Biochemist: A tyrosine in a loop of our target, a Dabb family protein from Vibrio, lies against both a helix and strands of an 88-residue minibinder.

Target: MKFKASAEPSEIEKLKGLFASMPDKVDGVLSVEWGENDSPEGKNQGYSHSVLMTFSDEKGRQNYLPHSEHEVLKKVFRPLLEDIVVFDYTI

Starting binder: GLVMRTVRIRIRTRGLSVRLILAGDYSEDEDDYVDIEVEVEEEDGDVVLVIRVISSNPERARAMARSLKDLIANAFRRQGIEVFAELQ

Folding the sequences together gives this model.
């Protein structure tokens, strides 16, 4: 799933900005990378967007999960995304 | 019947905590069955993500698996992390 068919480009840009702001707002968040599938043919029927967040350590990730800024972020992205897959790992 | 496509992503890192979020066409409005299973393995000190895309539509399974491989591998590479990714 990409964004819902009703998601406007300006709403998507707002979401990107919120993700990008997390390292400044939440101790323990080191970086946020937004990636997009750029297939020139538009025939991909799979995943089109990725967000990779990195944390200072596992405690940093655990502090982020209940953080108020993460709650604000979730309120913005839940209406825009129909389905997502989340992987939480120490690698 | 159902088909399965497997992506293996071997990640060369040491103790990095991450959250990876993927968004894509995972619509239940289509007739196709689709499911994603993820398993984490360790090989010679590297982390291996084994991602299985299960679908009633072989073309969709391949497209989803390829997009997962490319998106995930590129996300880690942009962070300077060496990865080896294969669609099986």
């Amino acid at each position: 799933m990409k964004f819902k068919a009703s998601a406007e480009p300006s709403e998507i840009e707002k979401l990107k900005g919120l993700f990008a702001s997390m390292p400044d707002k939440v101790d323990g968040v080191l970086s946020v990378e937004w990636g997009e599938n750029d297939s020139p043919e538009g025939k991909n029927q799979g995943y089109s967007h990725s967000v990779l967040m990195t944390f200072s350590d596992e405690k940093g990730r655990q502090n982020y999960l209940p953080h108020s800024e993460h709650e604000v972020l979730k309120k913005v992205f839940r209406p825009l995304l129909e389905d997502i897959v989340v992987f939480d790992y120490t690698i | 019947g159902l088909v399965m496509r497997t992506v293996r992503i071997r990640i060369r890192t040491r103790g990095l905590s991450v959250r990876l979020i993927l968004a894509g066409d995972y619509s239940e409005d289509e007739d196709d069955y689709v499911d994603i299973e993820v398993e984490v393995e360790e090989e010679d000190g590297d982390v291996v993500l084994v991602i299985r895309v299960i679908s009633s539509n072989p073309e969709r399974a391949r497209a989803m698996a390829r997009s997962l491989k490319d998106l995930i591998a590129n996300a880690f590479r942009r962070q300077g992390i060496e990865v080896f990714a294969e669609l099986q």

How do they fit together?

Structural biologist: The binder's second strand pairs with target strands through backbone hydrogen bonds, while its helix covers the surface around that tyrosine, Y47. All structures and binding outcomes here are predictions, with no measurements behind them. Each variant is compared with the reference, the best design so far.

Biochemist: What does A23Q do to the strength of the complex?

Structural biologist: It is predicted to weaken it. Binder A23, in the second strand, makes backbone hydrogen bonds with target S48 and H49. Glutamine yields no reliable placement, perhaps because a longer side chain crowds this pairing.

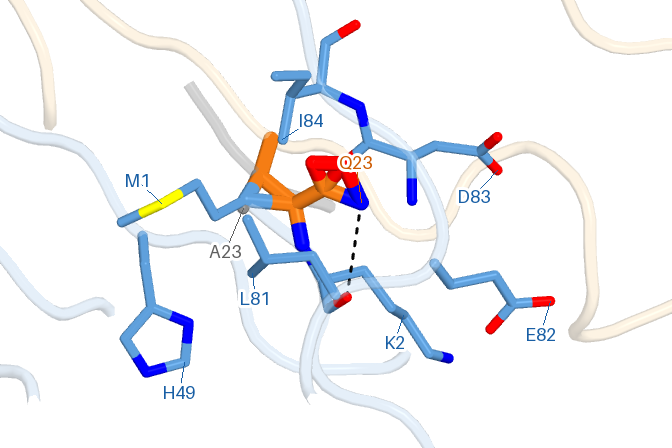
A23Q near target H49 and I84, with the old side chain gray, the new one orange and target residues blue. In every panel, a dashed line is a polar contact in that particular model; the discussion ignores those that don't recur across predictions.

Biochemist: What would you expect R78Y to do to binding, if anything?

Structural biologist: Probably weaken it. R78, in the binder's helix, forms a salt bridge with target E33. Tyrosine still touches E33 but has no positive charge to pair with it, which may account for the loss.

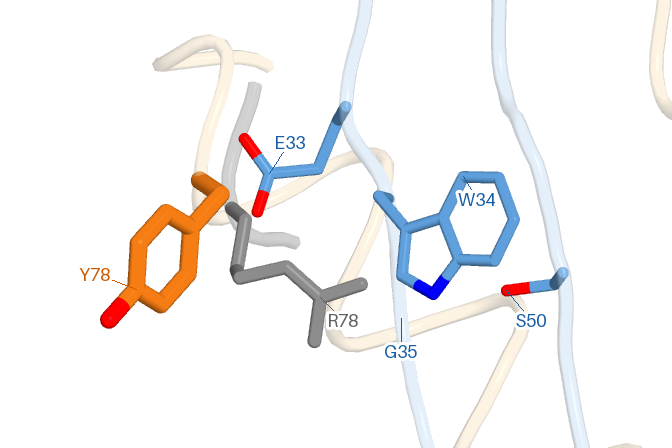
R78Y beside target E33 and W34.

Biochemist: Would the R14F variant outcompete the reference?

Structural biologist: No, it is predicted to lose. Either residue in this binder loop only grazes target I91, so local contacts don't explain it. Nearby, binder S17 trades hydrogen bonds with target E58 and T90 for one with R61.

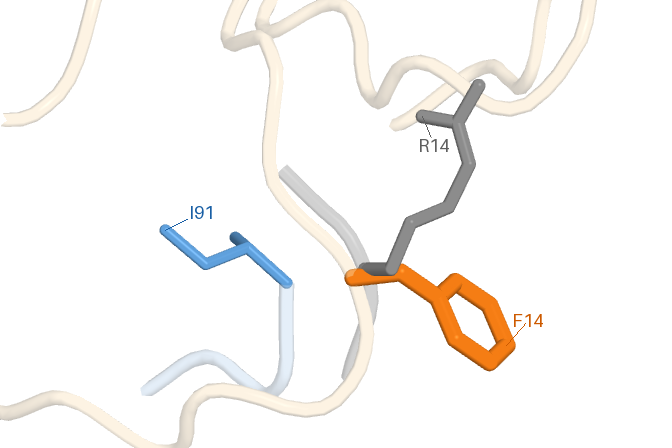
R14F near target I91.

Biochemist: Is the R60I variant a stronger or weaker binder?

Structural biologist: Weaker, by prediction. Binder R60 sits in the helix and only brushes target Q45. With isoleucine the complex cannot be modelled confidently, which so faint a contact hardly explains.

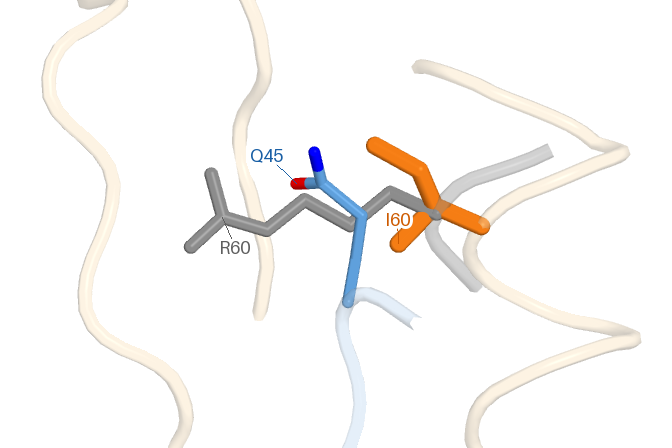
R60I near target Q45.

Biochemist: What would you expect if A75L were tested against the target?

Structural biologist: Expect weaker binding. A75, in the binder's helix, rests against target L52. Leucine also reaches E33 and S50, but binder L16 loses target T54 and I91. The extra bulk may disturb the fit elsewhere.

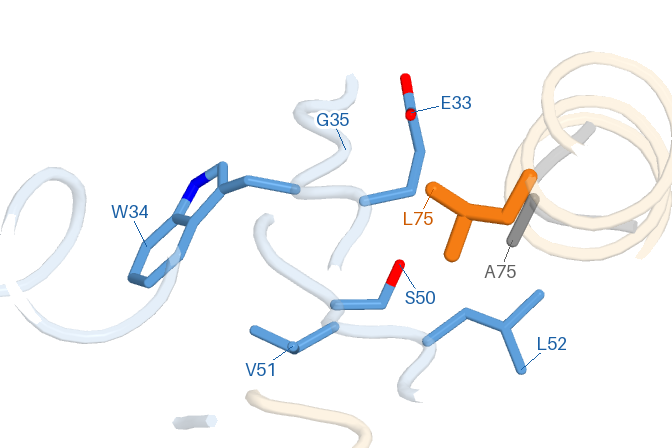
A75L among target E33, S50 and L52.

Biochemist: What does L20M do to the complex?

Structural biologist: It weakens it in the predictions. In the binder's second strand, both residues touch target L52 and F87 and keep a backbone hydrogen bond with F87. Those contacts give no explanation, though flexible methionine may fill this hydrophobic space less snugly.

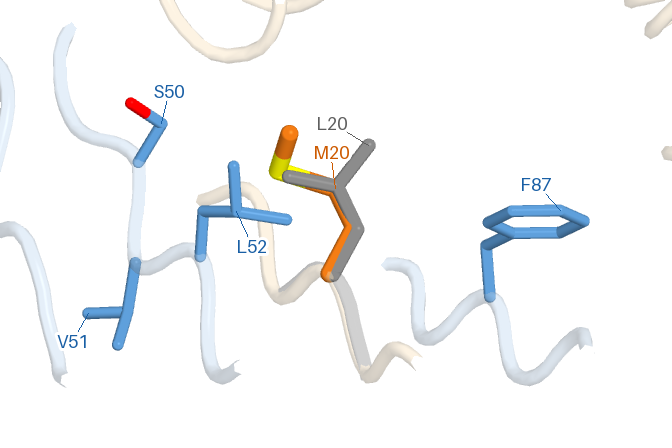
L20M beside target L52 and F87.

Biochemist: What should I expect from Y26I?

Structural biologist: Probably no real change in binding. Y26, in the binder loop after the second strand, leans on target D83. Isoleucine keeps that contact and adds Y47, so the aromatic ring seems dispensable.

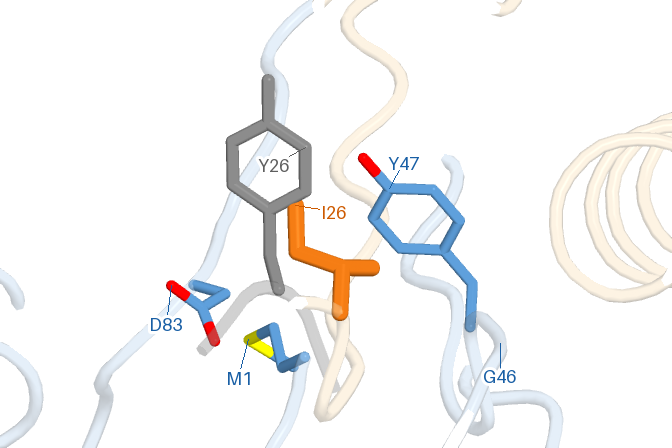
Y26I near target Y47 and D83.

Biochemist: Would R60P outcompete the reference?

Structural biologist: No, the predictions have it losing. Like arginine, proline merely skims target Q45, while binder L16 and S17 lose some target contacts. Proline and isoleucine both remove a charge and suit helices less well than arginine, so the binder's own structure may be involved.

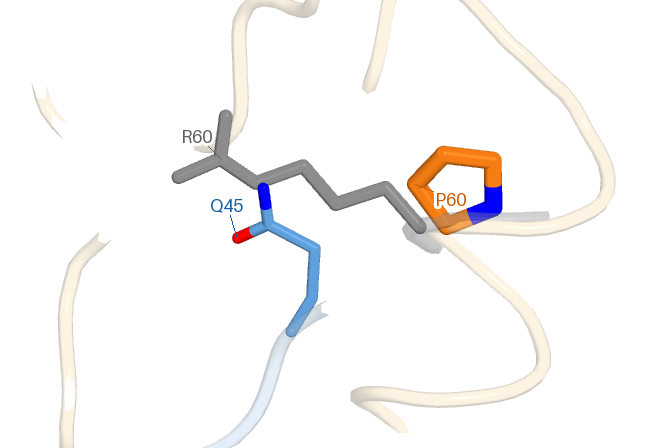
R60P near target Q45.

Biochemist: Is L22W stronger or weaker than the reference?

Structural biologist: Its predicted binding is weaker. Binder L22, in the second strand, nestles among target Y47, S50 and F87 and forms a backbone hydrogen bond with V85. Tryptophan gives no dependable complex, plausibly because its rings are too large for that space.

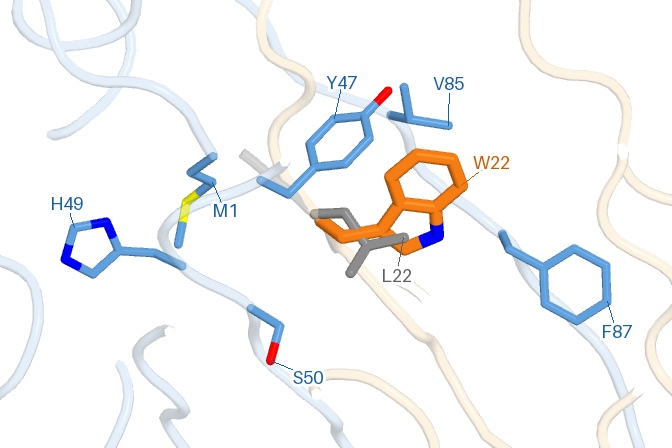
L22W among target Y47, S50 and F87.

Biochemist: What would you expect with L71Y?

Structural biologist: Expect much weaker binding. L71, in the binder's helix, contacts target E36, N37 and the stretch from Y47 through S50. With tyrosine the binder's position becomes uncertain. I suspect this closely surrounded site cannot accommodate a rigid ring and its hydroxyl.

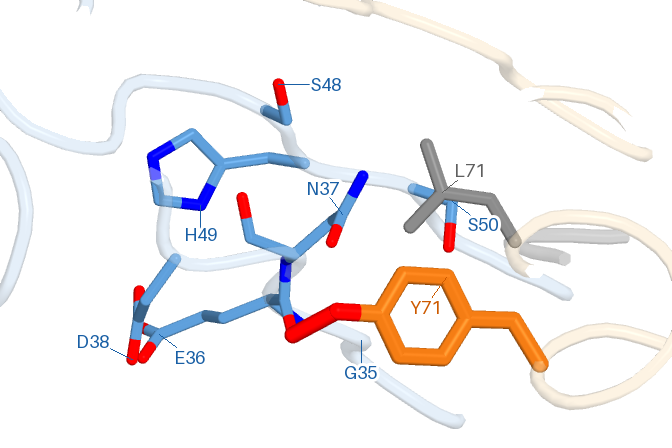
L71Y near target E36, N37 and S50.

Biochemist: What does Y26E do to the strength of the complex?

Structural biologist: Nothing notable is predicted. The binder's loop residue exchanges target D83 for A5. The salt bridge from binder R78 to target E33 also disappears, so that pairing may not be essential. The starting design remains the reference.

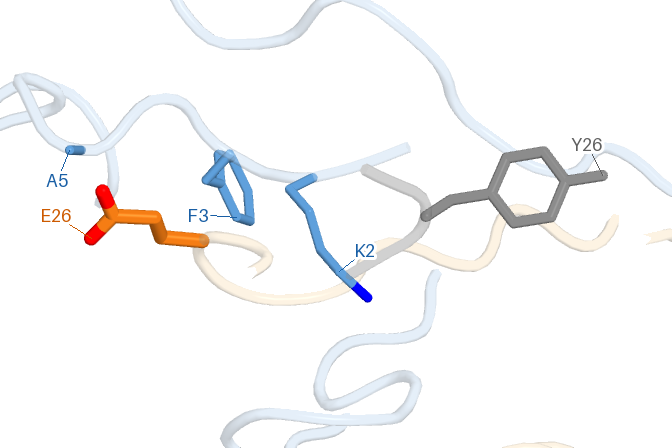
Y26E near target K2, F3 and A5, with the old binder laid onto the new pose.

Biochemist: What would you expect G24R to do to binding?

Structural biologist: Probably strengthen it greatly. Binder G24, ending the second strand, makes only backbone hydrogen bonds, with target M1 and K2. Arginine instead bonds to the E82 backbone, lies against Y47 and D83, and forms a salt bridge with D83. A long, positive side chain seems well suited to this aromatic and acidic patch. This variant becomes the reference.

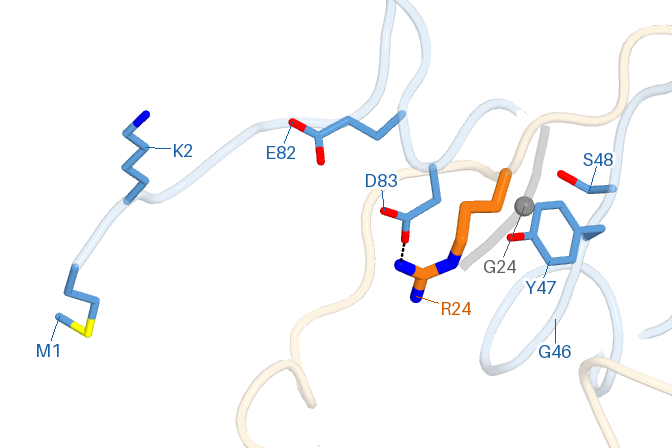
G24R beside target Y47, E82 and D83.

Biochemist: Would adding A23M outcompete that reference?

Structural biologist: No, plausibly it would lose. Methionine keeps alanine's backbone bonds to target S48 and H49 and gains side-chain contacts with M1, H49 and S50. However, it gives up L81, and binder L22 and I36 lose target S50 and Y47, respectively. Together with the glutamine result, that suggests position 23 should stay small.

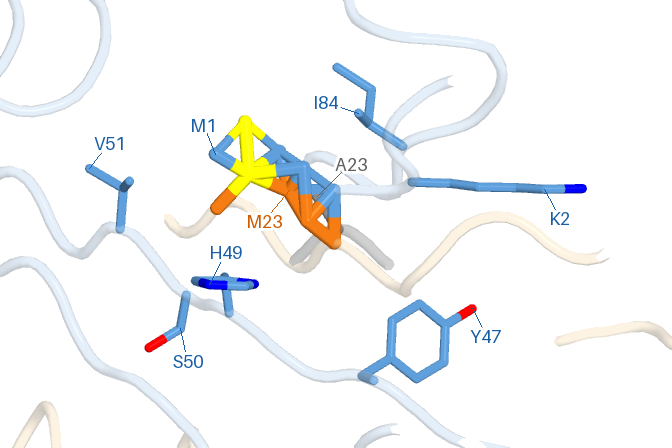
A23M near target M1, H49 and S50.

Biochemist: Is the I36E variant stronger or weaker?

Structural biologist: Stronger, by prediction. I36, in the binder's third strand, touches target Y47 and V85. Glutamate lies against Y47 and F87 and adds a hydrogen bond with Y47. The likely advantage is that a carboxylate can accept a bond from a tyrosine hydroxyl, as isoleucine cannot. The reference now carries G24R and I36E.

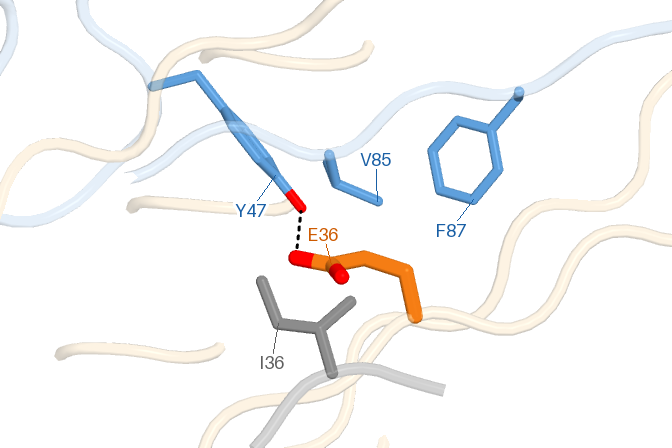
I36E beside target Y47, V85 and F87.

Biochemist: What would you expect if Y26G were applied?

Structural biologist: Weaker binding, likely. Binder Y26 has no persistent target contact in this reference, and glycine only grazes target K2 and N44. Binder I21 also loses target V86. Since isoleucine and glutamate were tolerated in the starting design, glycine may make the loop too flexible.

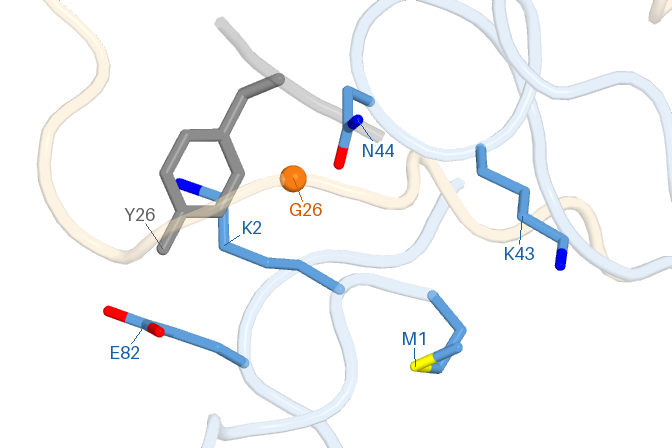
Y26G near target K2 and N44.

Biochemist: What does V18I do to the complex?

Structural biologist: Nothing notable, as modelled. In the binder's second strand, isoleucine preserves valine's contacts with target L52 and Y89 but loses I91 and a backbone hydrogen bond to R61. Binder L16 picks up target I91, perhaps compensating. The reference keeps valine.

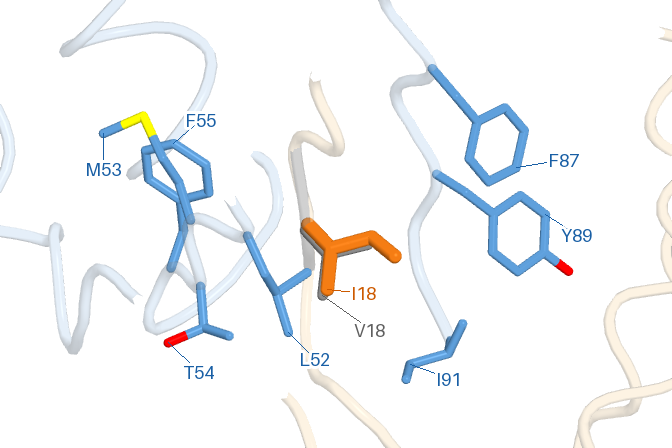
V18I among target L52, Y89 and I91.

Biochemist: What would you expect A75L to do in this reference?

Structural biologist: Probably weaken binding severely. Leucine again extends beyond target L52 to E33 and S50, and binder L16 again loses target T54. Binder R60 also loses its hold on target Q45, which it now hydrogen-bonds in the reference. Both backgrounds suggest the helix needs a small residue here to sit properly.

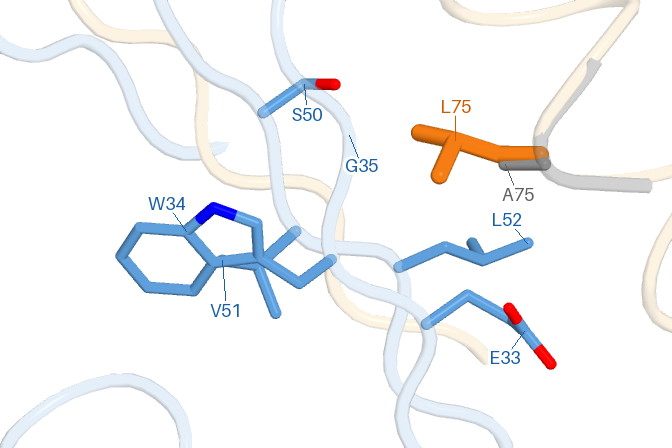
A75L among target E33, S50 and L52.

Biochemist: Would D32L outcompete the reference?

Structural biologist: No, it is predicted to lose by a wide margin. Binder D32, in a loop, has no lasting target contact, and leucine hardly reaches target Q45. Yet binder R24 loses its salt bridge, backbone bond and packing with target D83. The aspartate may help organize the loop that positions R24.

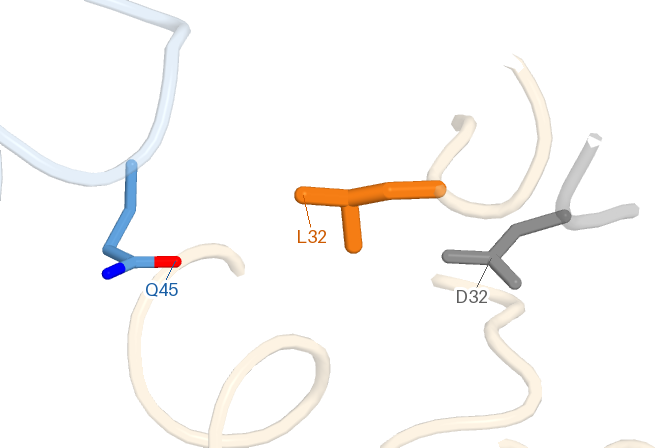
D32L near target Q45.

Biochemist: Which design is best overall?

Structural biologist: The one carrying G24R and I36E. It has a confidently modelled interface and is predicted to bind far more strongly than the starting design.

Final binder: GLVMRTVRIRIRTRGLSVRLILARDYSEDEDDYVDEEVEVEEEDGDVVLVIRVISSNPERARAMARSLKDLIANAFRRQGIEVFAELQ

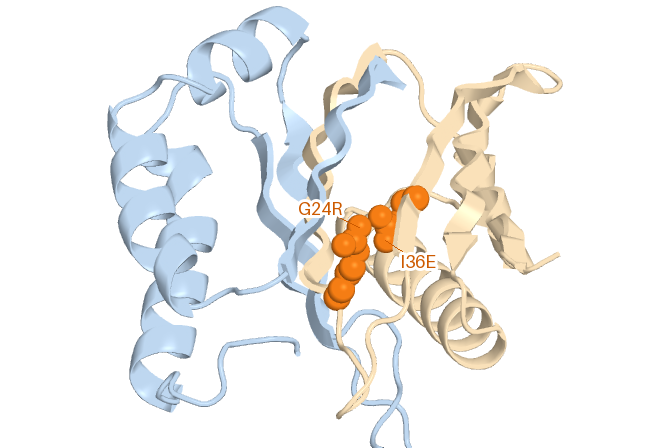
The whole final complex, with the target pale blue, the binder pale orange and side chains that differ from the start as orange spheres.

Biochemist: So what does this target want from a binder?

Structural biologist: The predictions favor a strand, binder positions 15 to 24, paired with the target's backbone on both sides. Hydrophobic V18, L20, I21 and L22 cover target residues including L52, Y89, F87, V51 and Y47, while binder R19 pairs with target D88. At binder position 24, they favor arginine reaching target D83, and at 36, glutamate hydrogen-bonding to target Y47. The binder's helix completes the interface, with M64, L68 and L71 against target Y47, A75 and F76 against L52, and R78 beside E33.

They also favor keeping alanine at binder positions 23 and 75 and leucine at 20, 22 and 71, where the replacements tried all fare worse, even those adding contacts. Position 18 accepts valine or isoleucine, and 26 tolerates variety, though glycine is disfavored. Finally, avoid assuming that peripheral residues are free to change: the predictions prefer binder R14, D32 and R60 to the nonpolar substitutions tried there.